An antibody Fv against the regulatory protein SoxS

The surface this antibody covers is mostly helical, with a short loop running between two of its helices. It offers a mixture of greasy side chains, histidines and charged groups, and it belongs to the regulatory protein SoxS from Hafniaceae. All the structures and binding outcomes we will look at are computed, not measured.

The target sequence is: MKREKCVIQSFPAVIDWINENIHQGINAADVIRISGYSRSYFLREFQLHHGVSVSSFIKTTRLKASAQKLISTELKIFEVAQEMGFPSQSTFCQIFKGYFNMSPTEFRYRSMRPTML

The starting antibody is: VH: DVQLQESGPSLVKPSQTLSLTCSVTGDSVTSNPWSWIRKFPGNRLEYMGYVDRRGGTYYNPSLKSRISITRDTSKNQYYLDLNSVTTEDTATYYCANGALAYWGQGTLVTVSA VL: DIVLTQSPATLSVTPGNSVSLSCRASQSVIILLHWYQQKSHESPRLLIKADNSRASGIPSRFSGSGSGTDFTLSINSVETEDFGMYFCQQSGGSPKTFGGGTKLEIK

Predicted complex (target, then binder):
């Protein structure tokens, strides 16, 4: 990595940056800013190369990382919401339930049962 | 609706250049990144590279010294050139868009003496 | 290169039953994993996009799950038209790579 560069210049590096920073509540605007591309160029190129919008990518990544944290830790639901950058437990639960069709608590309970055959 | 069609020779001799054409209809060759993928005997798929909307290219490092992807905006086509082929380059070659959502029908190219 | 390992290599199933196909990545691809179906003498057909949404025209019996390194394609109540090869493909690392495939066949 050259220390003269302040901006990520390639799409693969943008993906890596998103993954490393997903827990900090980043959004599409943050990704566009660090990419060094114009908004319209970045959004269109991301879609054309990955088949999904950058916003859908960020949302899905955050939710799946949250689900993993529910399974792998004993953190309370509000702590998971906070660590994953959601503005409140209520918002987290609503979005999580919309995506997974169950609450975070229910998801954790089912994932700990041996019925996952 | 986007349609892609590969064309080119079905038989190429070792050491020659394999050259294929993808004809694009329903979209402009300058409006998307466009890819080449190949499927070897035994069902192994390999991503070869793309040409983007600005004419920039990306090549799989495994092919970098041998591959060239170009386009012709007046014909709405893009091309694959693979140099110095061997029998190991025998495969079905596909063109596709950048997201790999639209694929051509594929064309089998056999490399044999 | 990121290696995608699909298992099982062949899966025999009676129509009407449900199946799960596995794809494991040699390193994290975050969620950037896609699923394709390929029938004999056809080109690959996109089934599941990286955000787990189905591609246009894909029946709701197909669904994807997983992230990081472990991904699953589920087919609820397999129909006779579903038999063929299934591939996973990642775009989280460069170059894009494909799994070796799972052949879904009638039992």
């Amino acid at each position: 990595m050259k220390r003269e560069k302040c901006v990520i210049q390639s799409f693969p590096a943008v993906i890596d940056w998103i993954n490393e920073n997903i827990h900090q509540g980043i959004n599409a605007a943050d990704v566009i800013r660090i990419s060094g591309y114009s908004r319209s160029y970045f959004l269109r190129e991301f879609q054309l190369h990955h088949g999904v919008s950058v916003s859908s990518f960020i949302k899905t990544t955050r939710l799946k990382a949250s689900a993993q944290k529910l399974i792998s830790t004993e953190l309370k639901i509000f702590e998971v919401a906070q660590e994953m950058g959601f503005p409140s437990q209520s918002t987290f639960c609503q979005i999580f339930k919309g995506y997974f069709n169950m609450s975070p608590t229910e998801f954790r309970y089912r994932s700990m049962r041996p019925t996952m055959l | 609706d986007v349609q892609l069609q590969e064309s080119g020779p079905s038989l190429v001799k070792p050491s020659q250049t394999l050259s294929l054409t993808c004809s694009v209809t329903g979209d402009s060759v300058t409006s998307n990144p466009w890819s080449w993928i190949r499927k070897f005997p035994g069902n192994r798929l390999e991503y070869m590279g793309y040409v983007d909307r600005r004419g920039g290219t990306y090549y799989n490092p495994s092919l970098k010294s041998r591959i060239s992807i170009t386009r012709d905006t007046s014909k709405n086509q893009y091309y694959l050139d693979l140099n110095s082929v061997t029998t190991e380059d025998t495969a079905t070659y596909y063109c596709a868009n950048g997201a790999l959502a639209y694929w051509g029908q594929g064309t089998l190219v056999t490399v044999s003496a | 290169d990121i290696v995608l390992t699909q298992s099982p290599a062949t899966l025999s199933v009676t129509p009407g039953n449900s199946v799960s196909l596995s794809c494991r990545a040699s390193q994290s691809v975050i969620i950037l994993l896609h699923w394709y179906q390929q029938k004999s003498h056809e080109s690959p057909r996109l089934l599941i996009k990286a955000d787990n949404s189905r591609a246009s025209g894909i029946p709701s019996r197909f669904s994807g799950s997983g992230s990081g390194t472990d991904f699953t394609l589920s087919i609820n109540s397999v129909e006779t038209e579903d038999f063929g090869m299934y591939f996973c493909q990642q775009s989280g690392g460069s170059p894009k790579t494909f799994g070796g495939g799972t052949k879904l066949e009638i039992k």

Binder residues carry H: for the heavy chain or L: for the light chain, and target residues have no prefix. Numbering is sequential along each chain.

At the start, the heavy chain lies against Y41, R44, E45, L48 and H49. The light chain covers I15, N19, H50, V52 and the stretch from S56 to K64, and also reaches Y99. We compare each variant with the parent, meaning the best design so far.

Carrying L:L32I and L:G92D, the antibody is probably a weaker binder than the parent. In CDR-L1, L:L32 rests against I15, H50 and F57, while L:G92 in CDR-L3 just grazes I15. The variant has no reliable placement on the target. Either the reshaped side chain or the new charge could be responsible, and we keep neither.

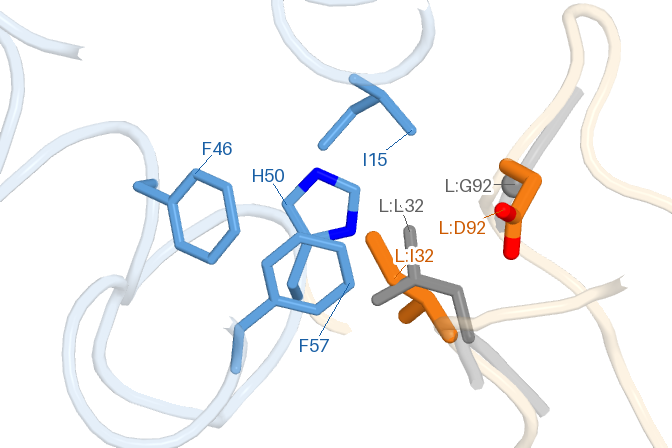
L:L32I and L:G92D, laid onto the parent's pose with I15, F46, H50 and F57, show old side chains in gray, new ones in orange and target residues in blue. Dashes in these pictures mark polar contacts in a single prediction; the description keeps to bonds found in a majority of the models.

Relative to the parent, L:G92S is predicted to strengthen the interaction. The serine only brushes S10 and P12, but elsewhere H:Y50 and H:Y58 now lie against Q9, and H:Y50 hydrogen bonds to its backbone. Serine is less flexible than glycine and may steady the loop, though its own contacts explain little. This becomes the parent.

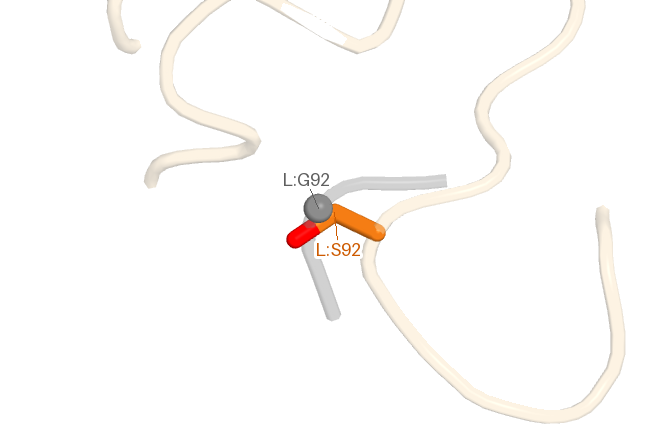
L:G92S is shown with no target residue close enough to draw.

With L:I31R in place, the binder appears to fall far short of the parent. This CDR-L1 isoleucine sits against F57 and T60, and with arginine the model finds no convincing arrangement. A long, charged side chain is presumably a poor substitute on that aromatic ring.

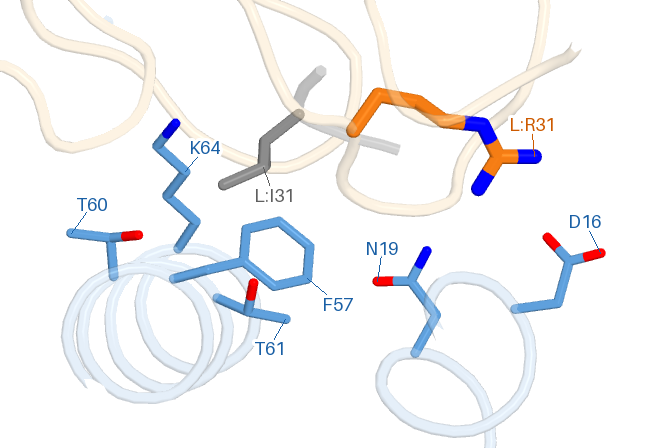
L:I31R is shown with D16, N19, F57, T60, T61 and K64.

L:I31E may render the binder far less potent than the parent. Again, the contact with F57 and T60 gives way to an uncertain placement. Since both signs of charge do badly, the likelier problem is losing a compact hydrophobic group.

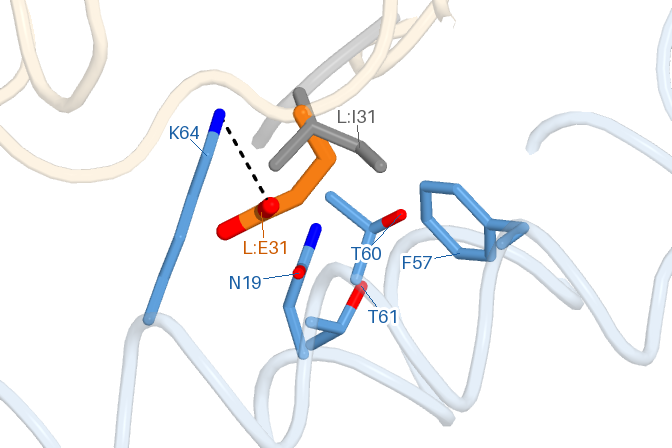
L:I31E is shown with N19, F57, T60, T61 and K64.

Carrying L:I31L and L:S92Y, the antibody is probably a much weaker binder than the parent. Neither the isoleucine's fit on F57 and T60 nor the serine's light touch on S10 and P12 has a dependable counterpart in the variant. Leucine keeps the greasiness but changes the shape, and tyrosine adds considerable bulk, so we cannot assign the blame.

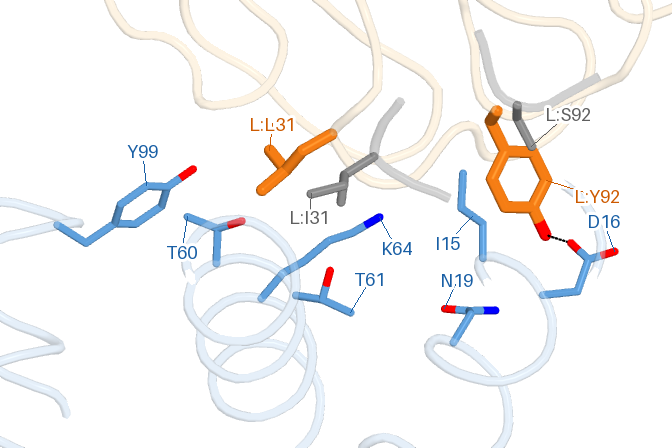
L:I31L and L:S92Y are shown with I15, D16, N19, T60, T61, K64 and Y99.

Relative to the parent, H:P33Y with H:Y50A weakens the predicted interaction. In CDR-H1, the proline lies on L48 and H49; its replacement keeps L48 and reaches V7, I8 and E45, but leaves H49. In CDR-H2, the alanine gives up the tyrosine's contacts with Q9 and H49 and hardly reaches I8. Although H:D52 and H:Y58 pick up C6, and L:K96 leans on H49, the new contacts apparently do not repay the losses.

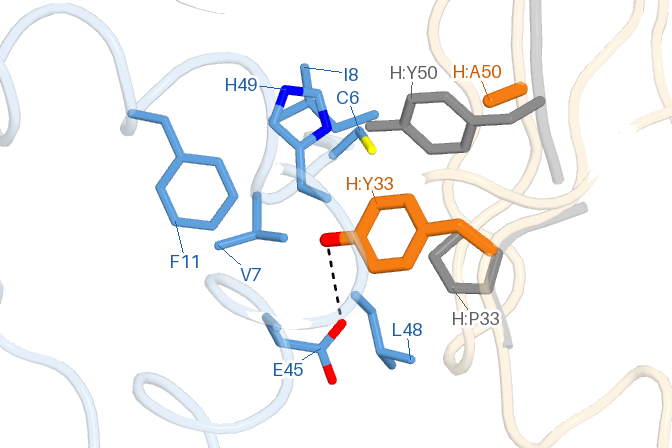
H:P33Y and H:Y50A are shown with C6, V7, I8, F11, E45, L48 and H49.

With H:R54S and H:Y58S in place, the binder appears to match the parent. These CDR-H2 residues give up Y41 and Q9 respectively, and neither serine makes a lasting contact. H:Y50 loses Q9 as well. That suggests these contacts are dispensable, and it casts doubt on Q9 as the reason L:G92S helps. The parent stays.

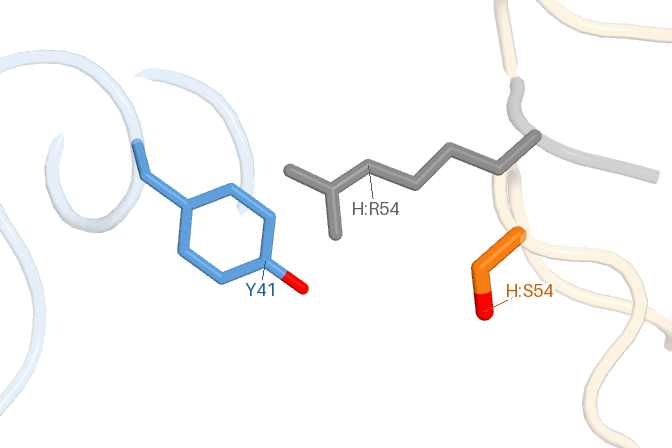
H:R54S is shown with Y41.

L:L32I, now on its own, may render the binder far less potent than the parent. Leucine fits against I15, H50 and F57, whereas the isoleucine variant cannot be placed with any assurance. The two are isomers, so I would suspect shape: isoleucine branches closer to the backbone.

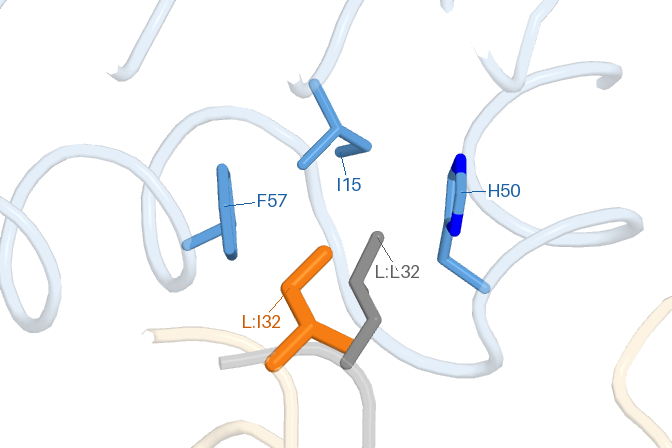
L:L32I is shown with I15, H50 and F57.

Carrying L:L32Q, the antibody is probably a far weaker binder than the parent. The fit against I15, H50 and F57 again gives way to an unsettled complex. Glutamine avoids the early branch but brings a polar amide to a largely hydrophobic patch. The site seems to care about both shape and chemistry.

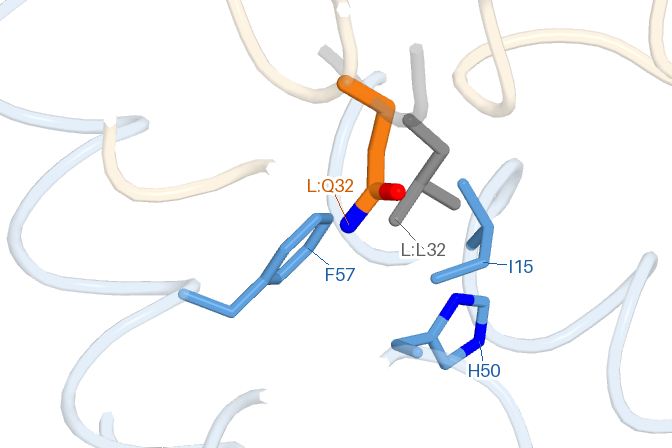
L:L32Q is shown with I15, H50 and F57.

Relative to the parent, H:N32D makes the predicted interaction stronger. This CDR-H1 residue only skims L48, before and after, so the contacts do not explain the gain. A negative charge might suit a target rich in basic residues, or help organize the loop, but that is conjecture. We carry it forward alongside L:G92S.

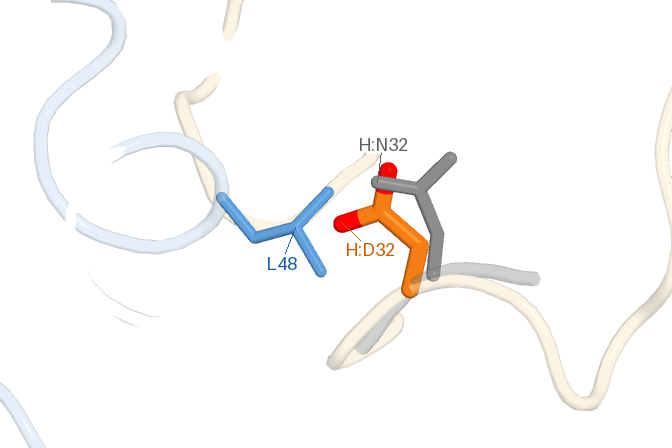
H:N32D is shown with L48.

With H:R53E and L:K96S in place, the binder appears to do far worse than the parent. H:R53 in CDR-H2 lies against R44 and L48 and forms a salt bridge with E45, while L:K96 in CDR-L3 hydrogen bonds to the backbone of H49. You might expect glutamate to relieve the like charge near R44, but it would also face E45. The antibody docks differently, with the new residues only grazing Y109 and P114 respectively. Either substitution could drive that move.

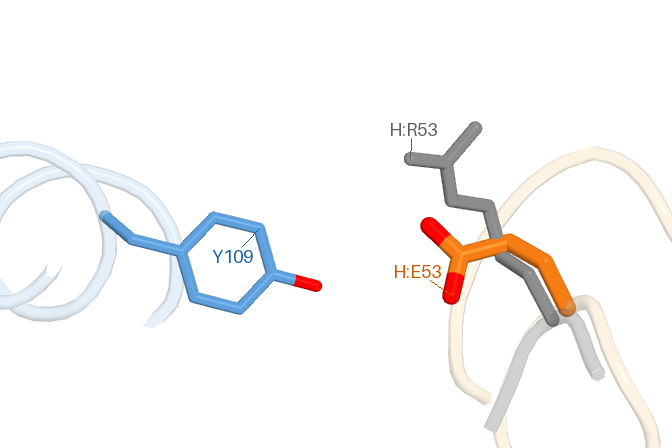
H:R53E is shown with Y109, the old binder laid onto the new pose.

H:P33I together with L:N52G may render the binder more potent than the parent. The isoleucine keeps the proline's contacts with L48 and H49, and neighboring H:D32 now settles against L48. In CDR-L2, the glycine surrenders hydrogen bonds to K64 and Y99 and retains only a faint touch on Y99. Better packing around L48 is plausible, as is a more relaxed light-chain loop, but neither substitution is tested alone. Both enter the parent.

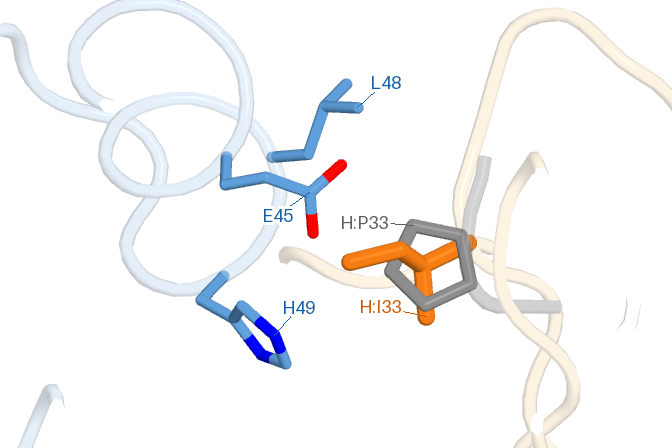
H:P33I is shown with E45, L48 and H49.

Carrying L:D51H, the antibody is probably a much weaker binder than the parent. This CDR-L2 aspartate nestles against V52 and S56, hydrogen bonds to S56, and bonds to Y99 through its own backbone. Histidine trades all that for a backbone hydrogen bond to K64, while L:S91 gains one to H50. The ring likely cannot reproduce the small carboxylate's fit.

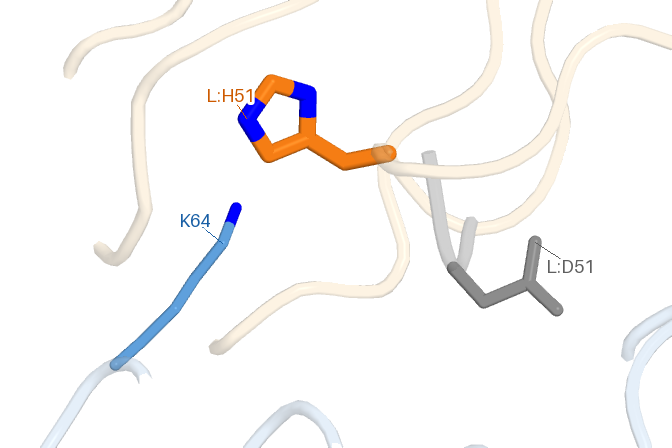
L:D51H is shown with K64, the old binder laid onto the new pose.

Relative to the parent, H:G98P is expected to weaken the interaction greatly. The glycine in CDR-H3 has only glancing contact with L48 and H49, and proline has none that persists. So small a loss hardly explains the result. But next door, H:A99 makes a backbone-to-backbone hydrogen bond with L48, and proline's rigid ring may distort this short loop.

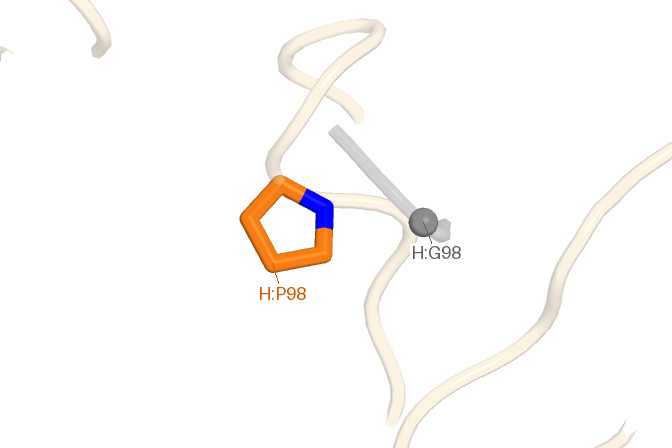
H:G98P is shown with the old binder laid onto the new pose and no target residue close enough to draw.

With H:D32Y in place, the binder appears to lag far behind the parent. Both aspartate and tyrosine lie against L48, so the contacts offer no explanation. Taken with the earlier gain over asparagine, this suggests a preference for a small acidic side chain.

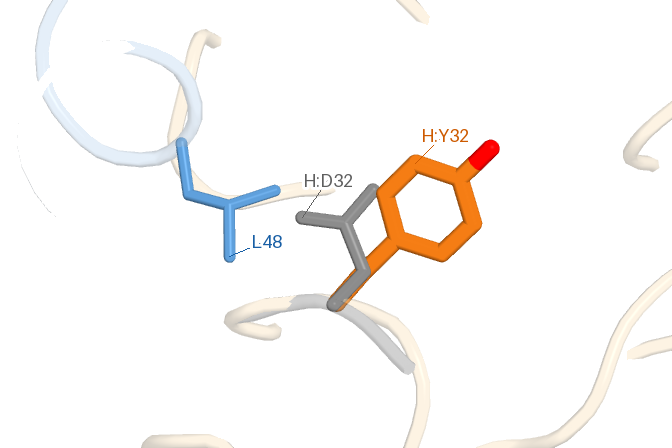
H:D32Y is shown with L48.

L:S91T may leave the binder about as potent as the parent. Threonine preserves this CDR-L3 hydroxyl and its hydrogen bond to H50. L:K96 loses its bond to the H49 backbone at no evident net cost. The extra methyl seems tolerated, but with nothing gained, the parent keeps serine.

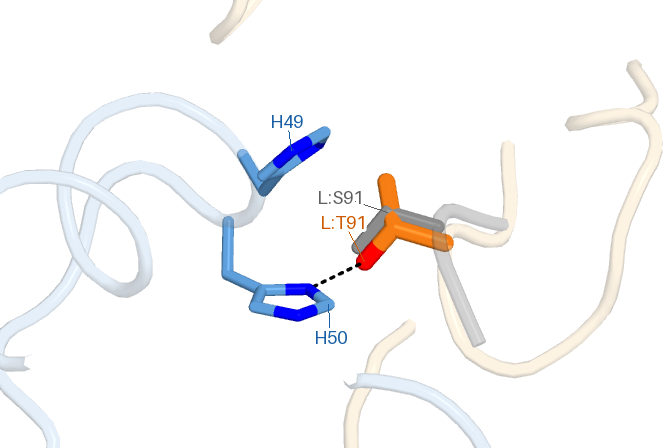
L:S91T is shown with H49 and H50.

Carrying L:L32I in this newer background, the antibody is probably a far weaker binder than the parent. Here the isoleucine does reach I15, H50 and F57, just as leucine does, and L:H34 gains a hydrogen bond to the H50 backbone. However, L:I31 comes off F57 and T60, and L:S91 loses its bond to H50. The altered branching seems to keep its own partners at its neighbors' expense.

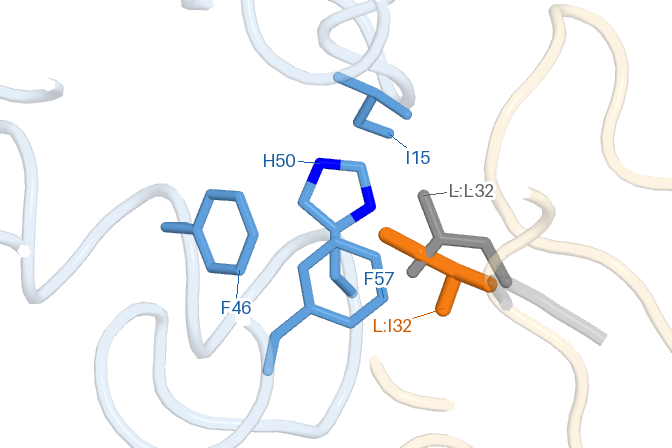
L:L32I is shown with I15, F46, H50 and F57.

Relative to the parent, H:Y50H with L:I31Y makes the predicted interaction far weaker. The pair replaces the tyrosine on H49 with a smaller, more polar ring, and the isoleucine on F57 and T60 with a much larger one. No trustworthy complex emerges. The result fits the sensitivity of L:I31, though the heavy-chain substitution may contribute too.

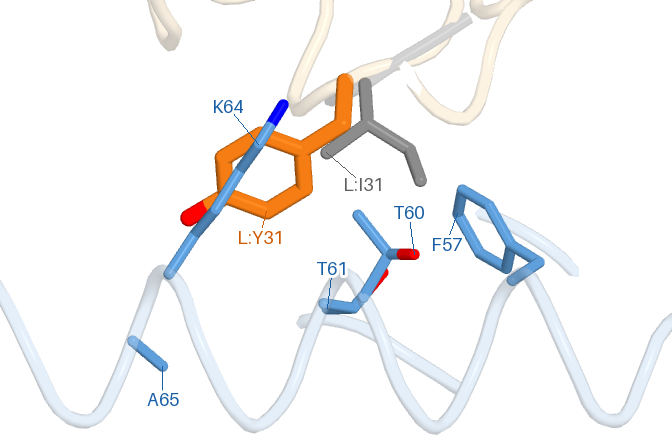
L:I31Y is shown with F57, T60, T61, K64 and A65.

The best design overall therefore carries L:G92S, H:N32D, H:P33I and L:N52G. It is predicted to bind far better than the starting antibody, with a well-defined modelled interface. That interface includes a hydrogen bond from the H:S31 backbone to R44, and the Q9 contacts are gone.

Its sequence is: VH: DVQLQESGPSLVKPSQTLSLTCSVTGDSVTSDIWSWIRKFPGNRLEYMGYVDRRGGTYYNPSLKSRISITRDTSKNQYYLDLNSVTTEDTATYYCANGALAYWGQGTLVTVSA VL: DIVLTQSPATLSVTPGNSVSLSCRASQSVIILLHWYQQKSHESPRLLIKADGSRASGIPSRFSGSGSGTDFTLSINSVETEDFGMYFCQQSSGSPKTFGGGTKLEIK

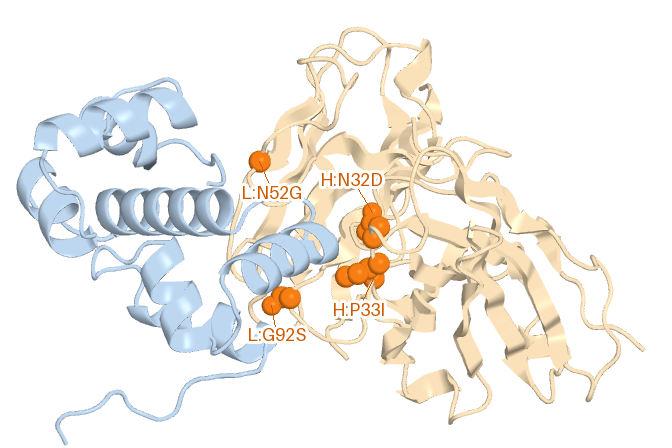
The whole final complex has the target in pale blue, the binder in pale orange and the side chains that differ from the start as orange spheres.

So what does this target want? The predictions favor closely fitted aliphatic side chains over I15, H50, F57 and T60, specifically L:I31 and L:L32. Avoid charge at the first, and a polar amide or even the isomeric isoleucine at the second. Alongside them, they favor the small carboxylate of L:D51 at S56, accept either serine or threonine at L:91 facing H50, and prefer serine to glycine at L:92.

Around L48 and H49, the predictions favor aspartate at H:32 and glycine at H:98, with tyrosine and proline respectively to be avoided. Isoleucine at H:33 is favored in combination with glycine at L:52. Keeping H:Y50 on H49 and the H:R53 salt bridge with E45 looks prudent, although those positions are only changed in pairs. Contacts with Y41 and Q9 appear optional, so the modelled priority is to preserve the fit around F57 and L48.